Changing a minibinder against the DjlA N-terminal domain, one variant at a time

The target is the co-chaperone DjlA N-terminal domain-containing protein from Myxococcota.

Target sequence: MDVAERIKVIELIQAVIASDGVVAEEERAFLRRIVERFGLGTEYSEGHGDPSDAGRITSTLRALAPDVQARVMALLVDAAVADGRVRPQERAILLASAAALGIEADALEERISLRLKSSAPGG

Starting binder, a minibinder: DELERMRRILKERGGVPDEIIEALYEEYEEFRRKNPGASPARMSLVFMALILLGFILYPPPPN

Computed backbone of the complex, before any changes:
């Protein structure tokens, strides 16, 4: 993954954290800590973000190479279903991401349903 | 629990080393400790963000 793609995935992380519309100091502190701990400062030294826009998820995803896009989409679905249900804000992130990548809403819903069944046997 | 869920996702999708997974889980717990009022929905977004971070730190090889 090249430097430009790393920056875009970091922006996606920021957008995910801010996706509930709350821009709080704890979120900024978390991002600064992550950047510092994992050595991301050379690519992302300034969190100027007003990451309040769900549209940033869309534009960020579209800037990634197709193989990176597919992997990010798979990770988002897996993370969203991990506790056995997909919360409304997580669903909104998945729908925006799928739309950005040209994935039909029906196909996304099938994928979510299949992953939920594999993690939650009742159903 | 959350560590096992994180390990499952990052091992299955990317083969992220255990030491990285544990570092990501430490950050999850630290956020929870510093923000005890965070809703379950908020903690789920933090979890999702840390999964994406694992991908940055240790991207899987092409299939």
């Amino acid at each position: 993954m090249d430097v430009a793609e790393r920056i875009k995935v970091i922006e996606l992380i920021q957008a995910v954290i801010a996706s509930d519309g709350v821009v709080a100091e704890e979120e900024r502190a978390f991002l600064r800590r992550i950047v510092e701990r994992f050595g991301l400062g050379t690519e992302y030294s300034e969190g100027h973000g007003d990451p309040s826009d769900a549209g940033r998820i869309t534009s960020t995803l579209r800037a990634l190479a197709p193989d990176v896009q597919a992997r990010v989409m798979a990770l988002l679905v897996d993370a969203a279903v991990a506790d056995g249900r997909v919360r409304p804000q997580e669903r909104a992130i998945l729908l925006a991401s799928a739309a950005a990548l040209g994935i039909e809403a029906d196909a996304l819903e099938e994928r979510i349903s299949l992953r939920l069944k594999s993690s939650a046997p009742g159903g | 629990d959350e560590l096992e869920r994180m390990r499952r996702i990052l091992k299955e999708r990317g083969g992220v080393p255990d030491e990285i997974i544990e570092a990501l889980y430490e950050e999850y717990e630290e956020f929870r400790r510093k923000n005890p009022g965070a809703s379950p929905a908020r903690m789920s977004l933090v979890f999702m963000a840390l999964i994406l971070l694992g991908f940055i730190l240790y991207p899987p090889p092409p299939n």

The structures and the effects described here are all computed from modelled interfaces; none has been measured in an experiment.

What happens when the first helix takes R5D and the third helix takes L45K? The modelled interaction gets stronger, and this variant becomes the current lead. In the starting binder, L45 only packs against the target's D20. K45 forms salt bridges with the target's D20 and E27, and its side chain hydrogen-bonds to the backbone of I17 and V22. D5 keeps contact with the target's A82 but loses R5's hydrogen bond to that residue's backbone. The likely gain is at 45, where a positive charge now meets two acids, though the mutations were made together.

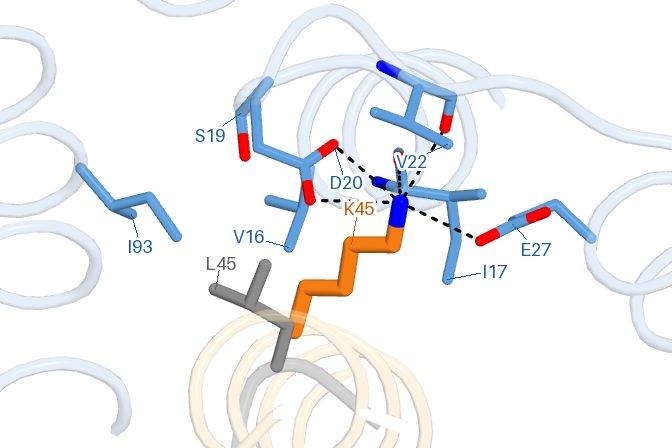
Close-up of L45K with the old side chain gray, the new one orange and the target's residues blue, including D20, E27, I17 and V22. Throughout, dashed lines are the polar contacts of just the one model drawn; the text goes by what most predictions agree on, which may be fewer bonds.

How does the second helix fare with its acids reversed, E26R and E27K? The modelled interaction gets far weaker, and the lead stays as it was. In the lead, the binder's E26 forms a salt bridge with the target's R37, while its E27 pairs with R33 and R37 and packs on I34 and F38. The variant has no reliably modelled pose, so its new contacts can't be read. A fair inference is that positive side chains are repelled by the target's arginines.

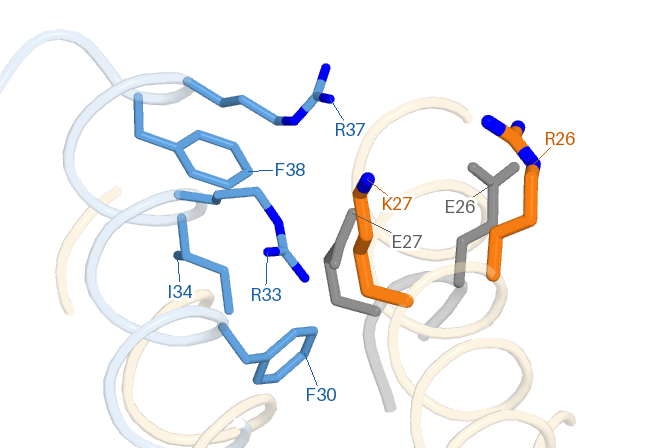
Close-up of E26R and E27K beside the target's R33, R37, I34 and F38.

What if P40R, at the start of the third helix, is joined by L52D, further along it? The variant is predicted to bind far more weakly and is dropped. P40 rests on the target's R87, and L52 sits among the greasy side chains L12, I13 and L76. Again the model settles on no dependable pose. A charged aspartate probably suits that greasy pocket badly, and an arginine facing R87 may not help; the pair can't be separated.

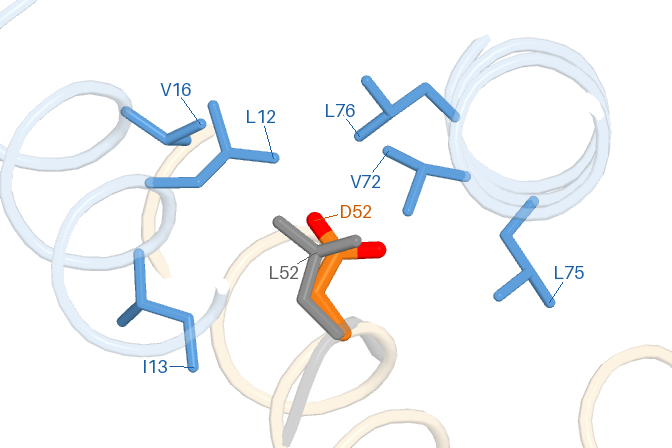
Close-up of L52D, with the variant laid onto the earlier design's pose, near the target's L12, I13 and L76.

Next, what do E30T in the second helix and I56L in the third do together? The modelled interaction gets stronger, and both mutations are carried forward. Position 30 hardly meets the target's R33 before or after. L56 still packs on R6, V9 and I10, gives up I13, reaches L40, and its backbone now hydrogen-bonds to R6. The leucine may simply fit this greasy patch better, although the share owed to E30T is unknown.

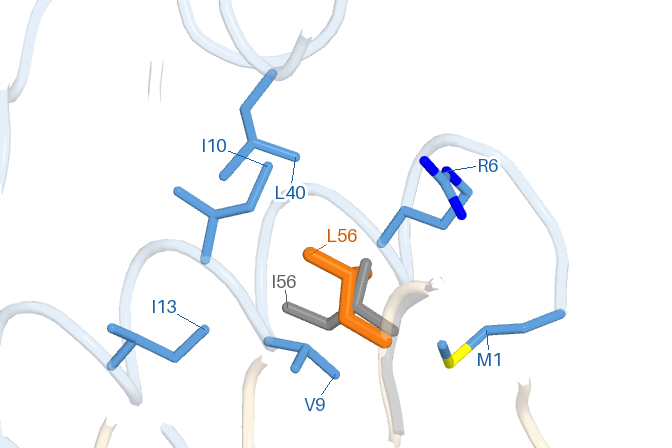
Close-up of I56L with the target's R6, V9, I10, I13 and L40.

Can two neighbors in the third helix both be lysine, through A41K and R42K? On prediction the interaction becomes much weaker, so the lead is unchanged. K41 still touches the target's Q89, as A41 did. R42 had salt bridges with the target's E26 and E27; K42 keeps only the one with E27, while its side chain gains a hydrogen bond to the backbone of I17. Losing a charge pair may contribute, but it looks small beside so large a drop.

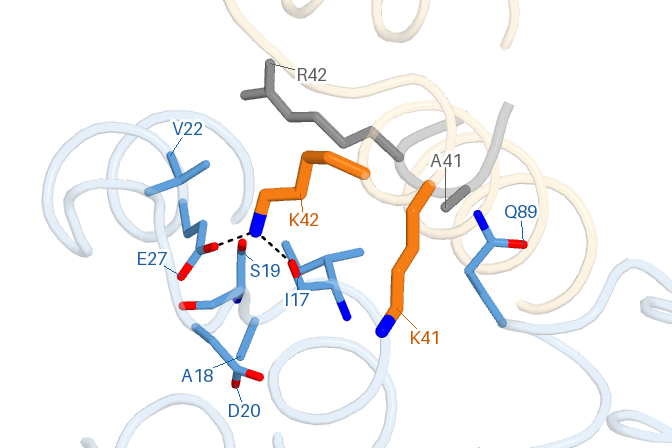
Close-up of A41K and R42K with the target's E27, Q89 and I17.

What follows from R13N in the first helix and F47W in the third? The variant becomes the new lead, with a stronger modelled interaction. R13 had a salt bridge with the target's D78 but also lay near the like-charged R115. N13 gives up both and still packs on L75. W47 stays against A79, as F47 did, and its side chain adds a hydrogen bond to that residue's backbone. That added bond is a plausible source of the gain, but the two mutations are not isolated.

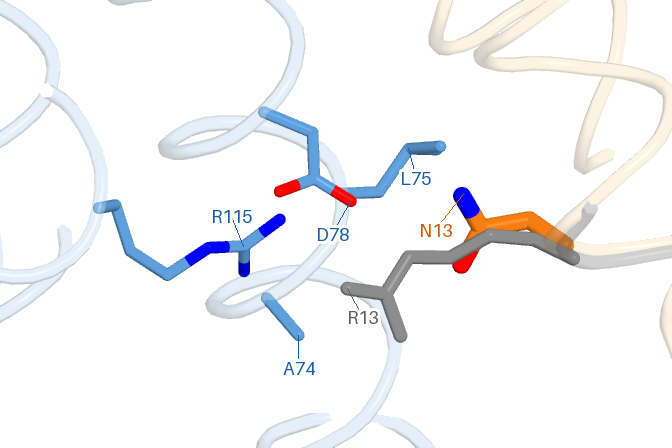
Close-up of R13N with the target's L75, A74, D78 and R115.

Would the first helix accept I9F while the second takes L24Q? The modelled interaction gets far weaker, and the lead holds. F9 keeps I9's contacts with the target's D78 and A79, and Q24 still touches F38, as L24 did. One possible reason is that a polar glutamine is a poorer partner for F38 than a greasy leucine. Elsewhere, D5 loses A82, and the backbone hydrogen bond from A23 to R37 disappears.

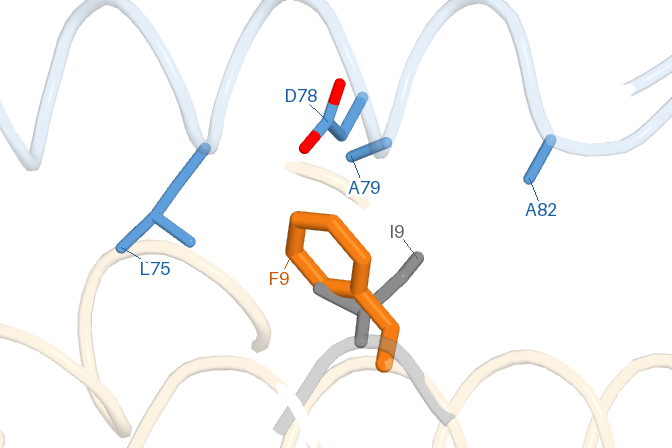
Close-up of I9F with the target's D78, A79, L75 and A82.

What becomes of the lead under E26I in the second helix and L52E in the third? A large loss of predicted binding strength, and neither mutation is kept. E26 had its salt bridge with the target's R37, which isoleucine cannot form, and L52 was packed on L12, I13 and L76. No trustworthy pose emerges for the variant. A charged glutamate is probably as unwelcome in that pocket as aspartate, though the partner mutation clouds the point.

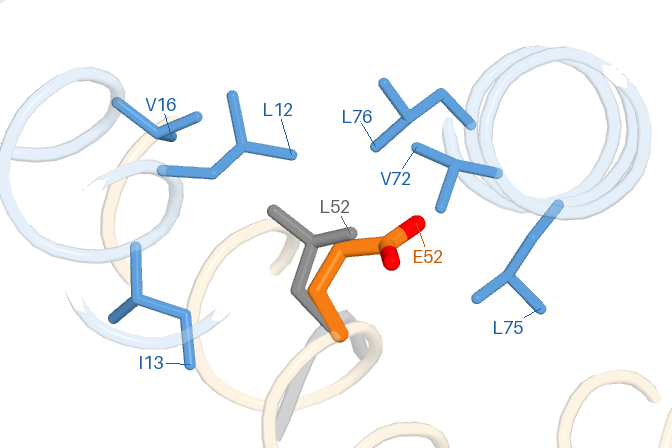
Close-up of L52E, with the variant laid onto the earlier design's pose, near the target's L12, I13 and L76.

Does a greasy replacement, L52M, do any differently when paired with A41L? The modelled interaction still gets far weaker, so the lead remains. M52 keeps contact with the target's L12, I13 and L76 and adds V16; L41 keeps Q89 and adds I93. These contacts do not explain the fall. K45 does lose its packing on V16 and E27, a hint that the surroundings are disturbed.

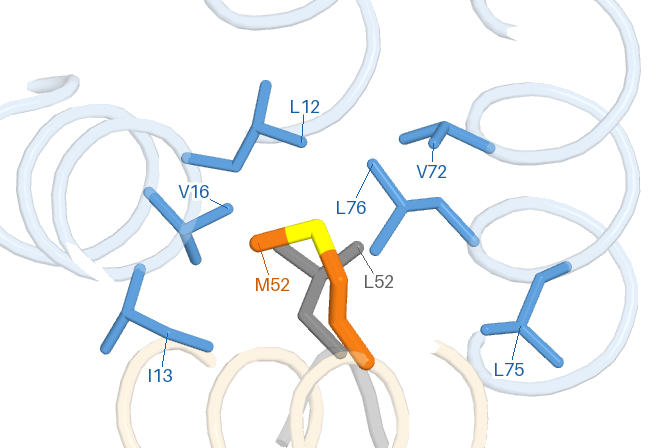
Close-up of L52M with the target's L12, I13, V16 and L76.

What if two charges are kept but their side chains enlarged, with D5E and K45R? The modelled interaction gets weaker, and the lead is retained. E5 still packs on the target's A82. R45 holds both salt bridges, to D20 and E27, but loses its packing on V16 and its hydrogen bond to the backbone of V22. The bulkier arginine may fit this spot less neatly than lysine, if position 45 is indeed the cause.

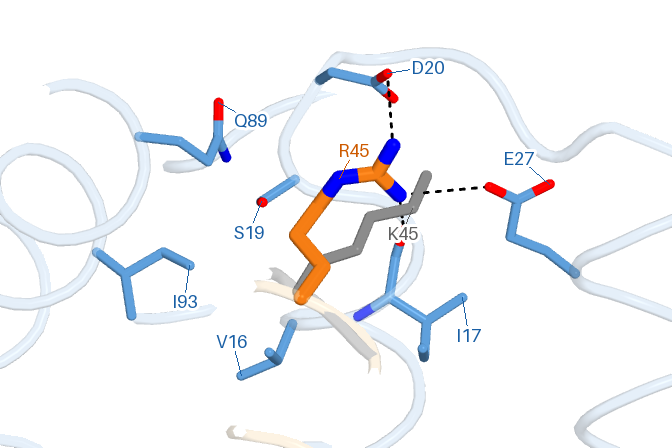
Close-up of K45R with the target's D20, E27, V16, I17 and Q89.

How do V46I and L56E, both in the third helix, change the picture? Predicted binding falls a long way, and the lead stays put. I46 packs on the target's F30 just as V46 did. E56 gains a salt bridge with R56 of the target, but loses the backbone hydrogen bond to R6 and the packing on R6, I10 and L40. An acid seems out of place in so greasy a patch, and one new charge pair does not make up for it.

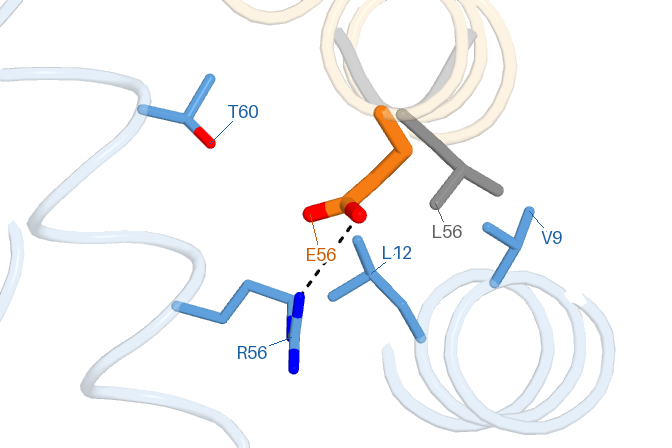
Close-up of L56E, with the old binder laid onto the new pose, near the target's V9, L12, R56 and T60.

What is the effect of K45W with M48L? The modelled interaction gets far weaker, the binder shifts in its pose, and the lead is kept. K45's salt bridges with the target's D20 and E27 vanish; W45 turns up against V16, L76, A79, A80 and E90 instead. L48 touches only L75 and L76, having lost E90 and I93. A neutral tryptophan cannot pair with the two acids, which probably matters here, though M48L may share the blame.

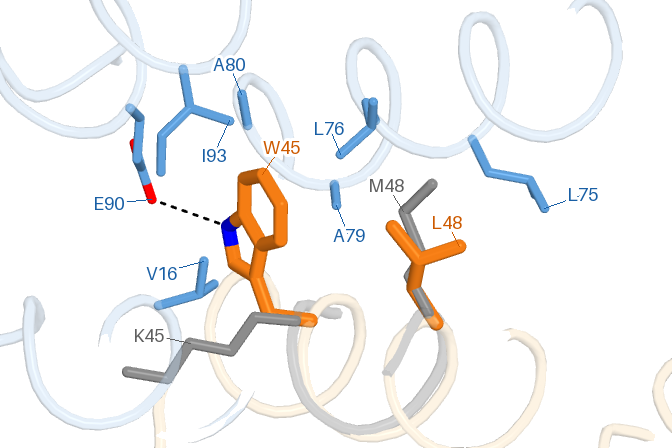
Close-up of K45W and M48L, with the old binder laid onto the new pose, near the target's L76, A79, E90 and I93.

And F31K in the second helix with M48N in the third? Another large drop in the modelled interaction, again with a shifted pose, leaves the lead in place. K31 still packs on the target's F30 but no longer on its E26. N48 makes only faint contact with L75, D78 and A79, where M48 had packed on L76, E90 and I93. Asparagine is shorter and more polar, so it probably fills this site poorly.

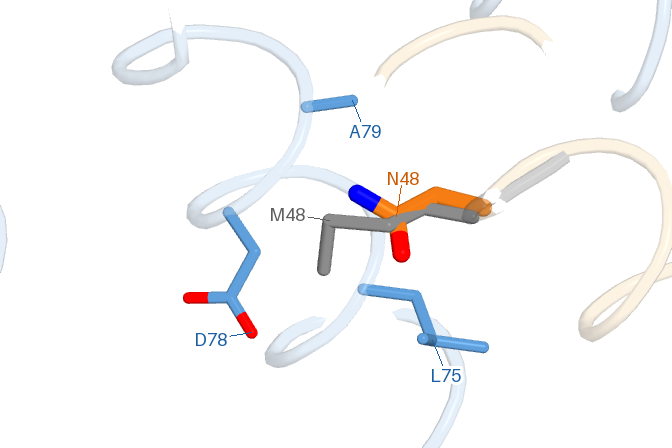
Close-up of M48N, with the old binder laid onto the new pose, near the target's L75, D78 and A79.

What do I9V and E12R do along the first helix? The modelled interaction gets stronger, and the variant takes over as the lead. V9 keeps the contacts I9 had with the target's D78 and A79. E12 had no steady partner, whereas R12 forms a salt bridge with D78. The side chain of R8 also gains a hydrogen bond to the backbone of A82. Opposite charges at 12 and D78 offer the simplest explanation, with I9V's part unresolved.

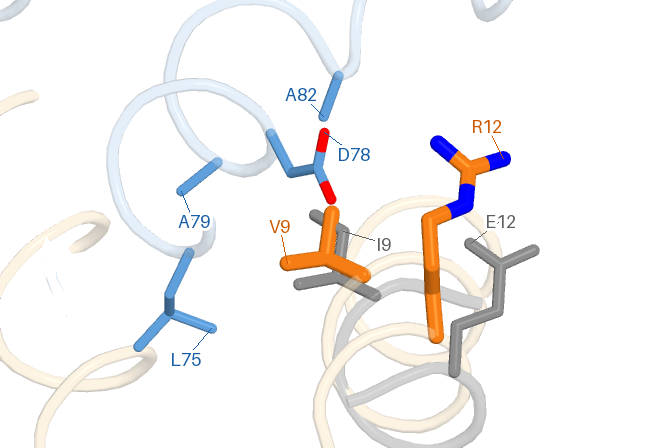
Close-up of I9V and E12R with the target's D78, A79, L75 and A82.

Can the third helix carry A41D and M48Y? The interaction is modelled as far weaker, and the lead survives. D41 still touches the target's Q89. Y48 keeps every contact M48 had, with L76, A79, A80, E90 and I93, and its side chain even adds a hydrogen bond to the backbone of L76. The local contacts therefore do not account for the result. At the first helix, D5 and R8 both lose their hold on A82.

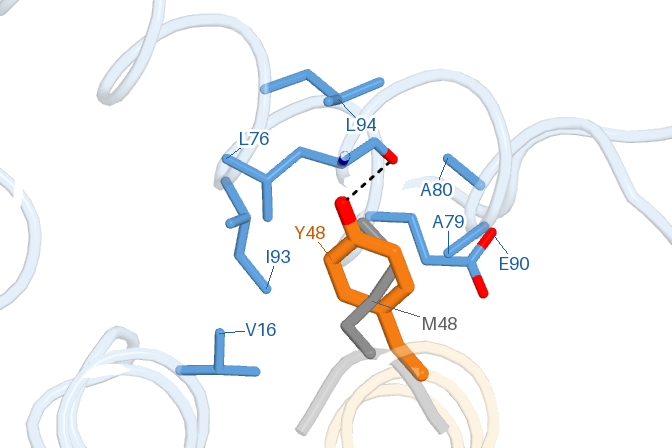
Close-up of M48Y with the target's L76, A79, A80, E90 and I93.

What about L57Y near the end of the third helix, with P62E in the tail? The modelled interaction gets much weaker, so the lead does not change. Y57 still packs on the target's F38, as L57 did. P62 had only grazed R71, and E62 has no lasting contact. Nearby, L56 loses L40 and P59 loses M1, but why the fall is so large is not clear from the contacts.

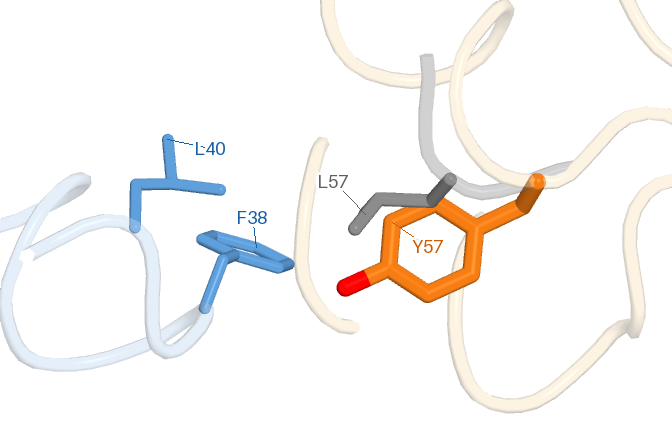
Close-up of L57Y with the target's F38 and L40.

How does the lead respond to F31N and L57W? Its predicted hold on the target becomes far weaker, and both mutations are set aside. W57 packs on the target's F38 just as L57 did. F31 had packed on the target's E26 and F30, and N31 scarcely meets either. Trading an aromatic ring for a small polar group probably costs contact with F30. R42 also loses its salt bridge with the target's E26.

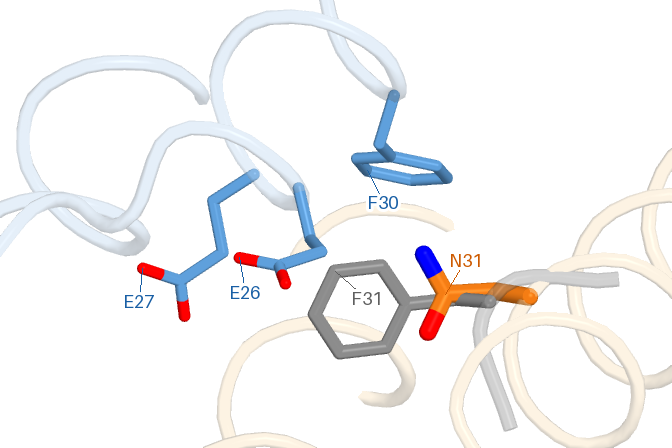
Close-up of F31N with the target's E26, E27 and F30.

What happens with L57R and P59Y? The modelled interaction gets weaker, and the lead stands. R57 gives up packing on the target's F38 for a side-chain hydrogen bond to that residue's backbone, and it lies near the like-charged R6. Y59 leaves M1 and packs on R71. The repulsion from R6 may be part of the cost, though F55 also loses contact with M1 and V9.

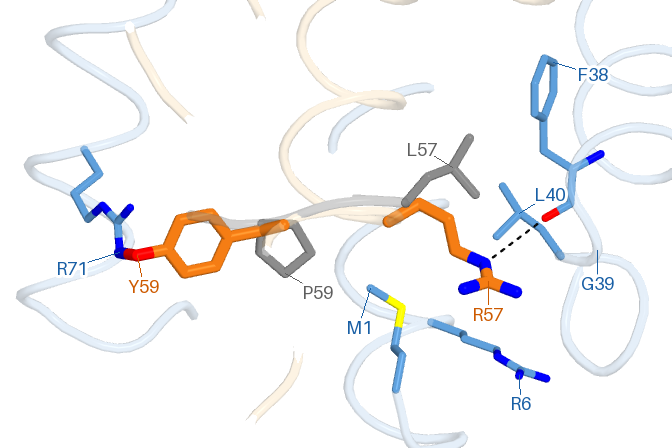
Close-up of L57R and P59Y with the target's F38, R6, M1 and R71.

The best design overall is therefore the variant that brought in I9V and E12R on top of the earlier accepted mutations. Its modelled interaction is much stronger than that of the starting binder.

Final binder: DELEDMRRVLKRNGGVPDEIIEALYEEYETFRRKNPGASPARMSKVWMALILLGFLLYPPPPN

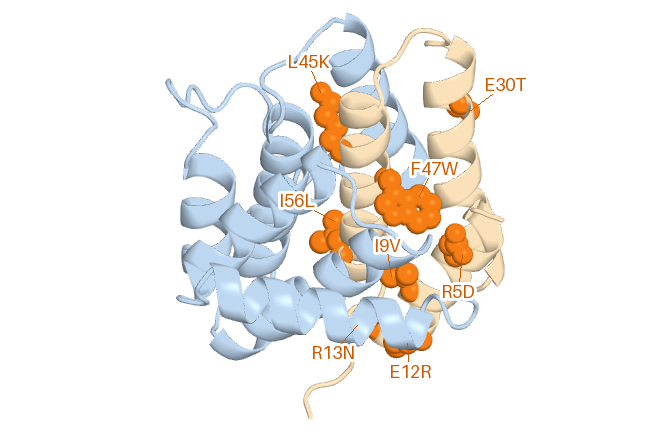
The whole final complex, with the target pale blue, the binder pale orange and the side chains that differ from the start shown as orange spheres.

What does this target want from a binder? The predictions favor a greasy third helix. L52 sits among the target's L12, I13, V16 and L76, and aspartate, glutamate and methionine there all came with large losses. M48 lies beside L76, A79 and I93, and leucine, asparagine and tyrosine each accompanied a large loss. At 56, leucine is favored over isoleucine and glutamate. At 57, leucine against F38 outlasts tyrosine, tryptophan and arginine.

Charge is favored where it meets its opposite. Lysine at 45 suits D20 and E27 better than leucine, arginine or tryptophan did. R12 answers D78, and R42 pairs with the target's E26 and E27. On the second helix, the binder's E26 and E27 face the target's R33 and R37, so positive side chains there are best avoided. F31 seems worth keeping as an aromatic against F30, and W47 adds a hydrogen bond at A79.

The predictions advise against placing charge in the greasy pockets, or like charges side by side. They also warn that keeping the same contacts is no guarantee, as L52M and M48Y show. Every variant here joined two mutations, so each of these lessons is a lead to test singly, not a settled rule.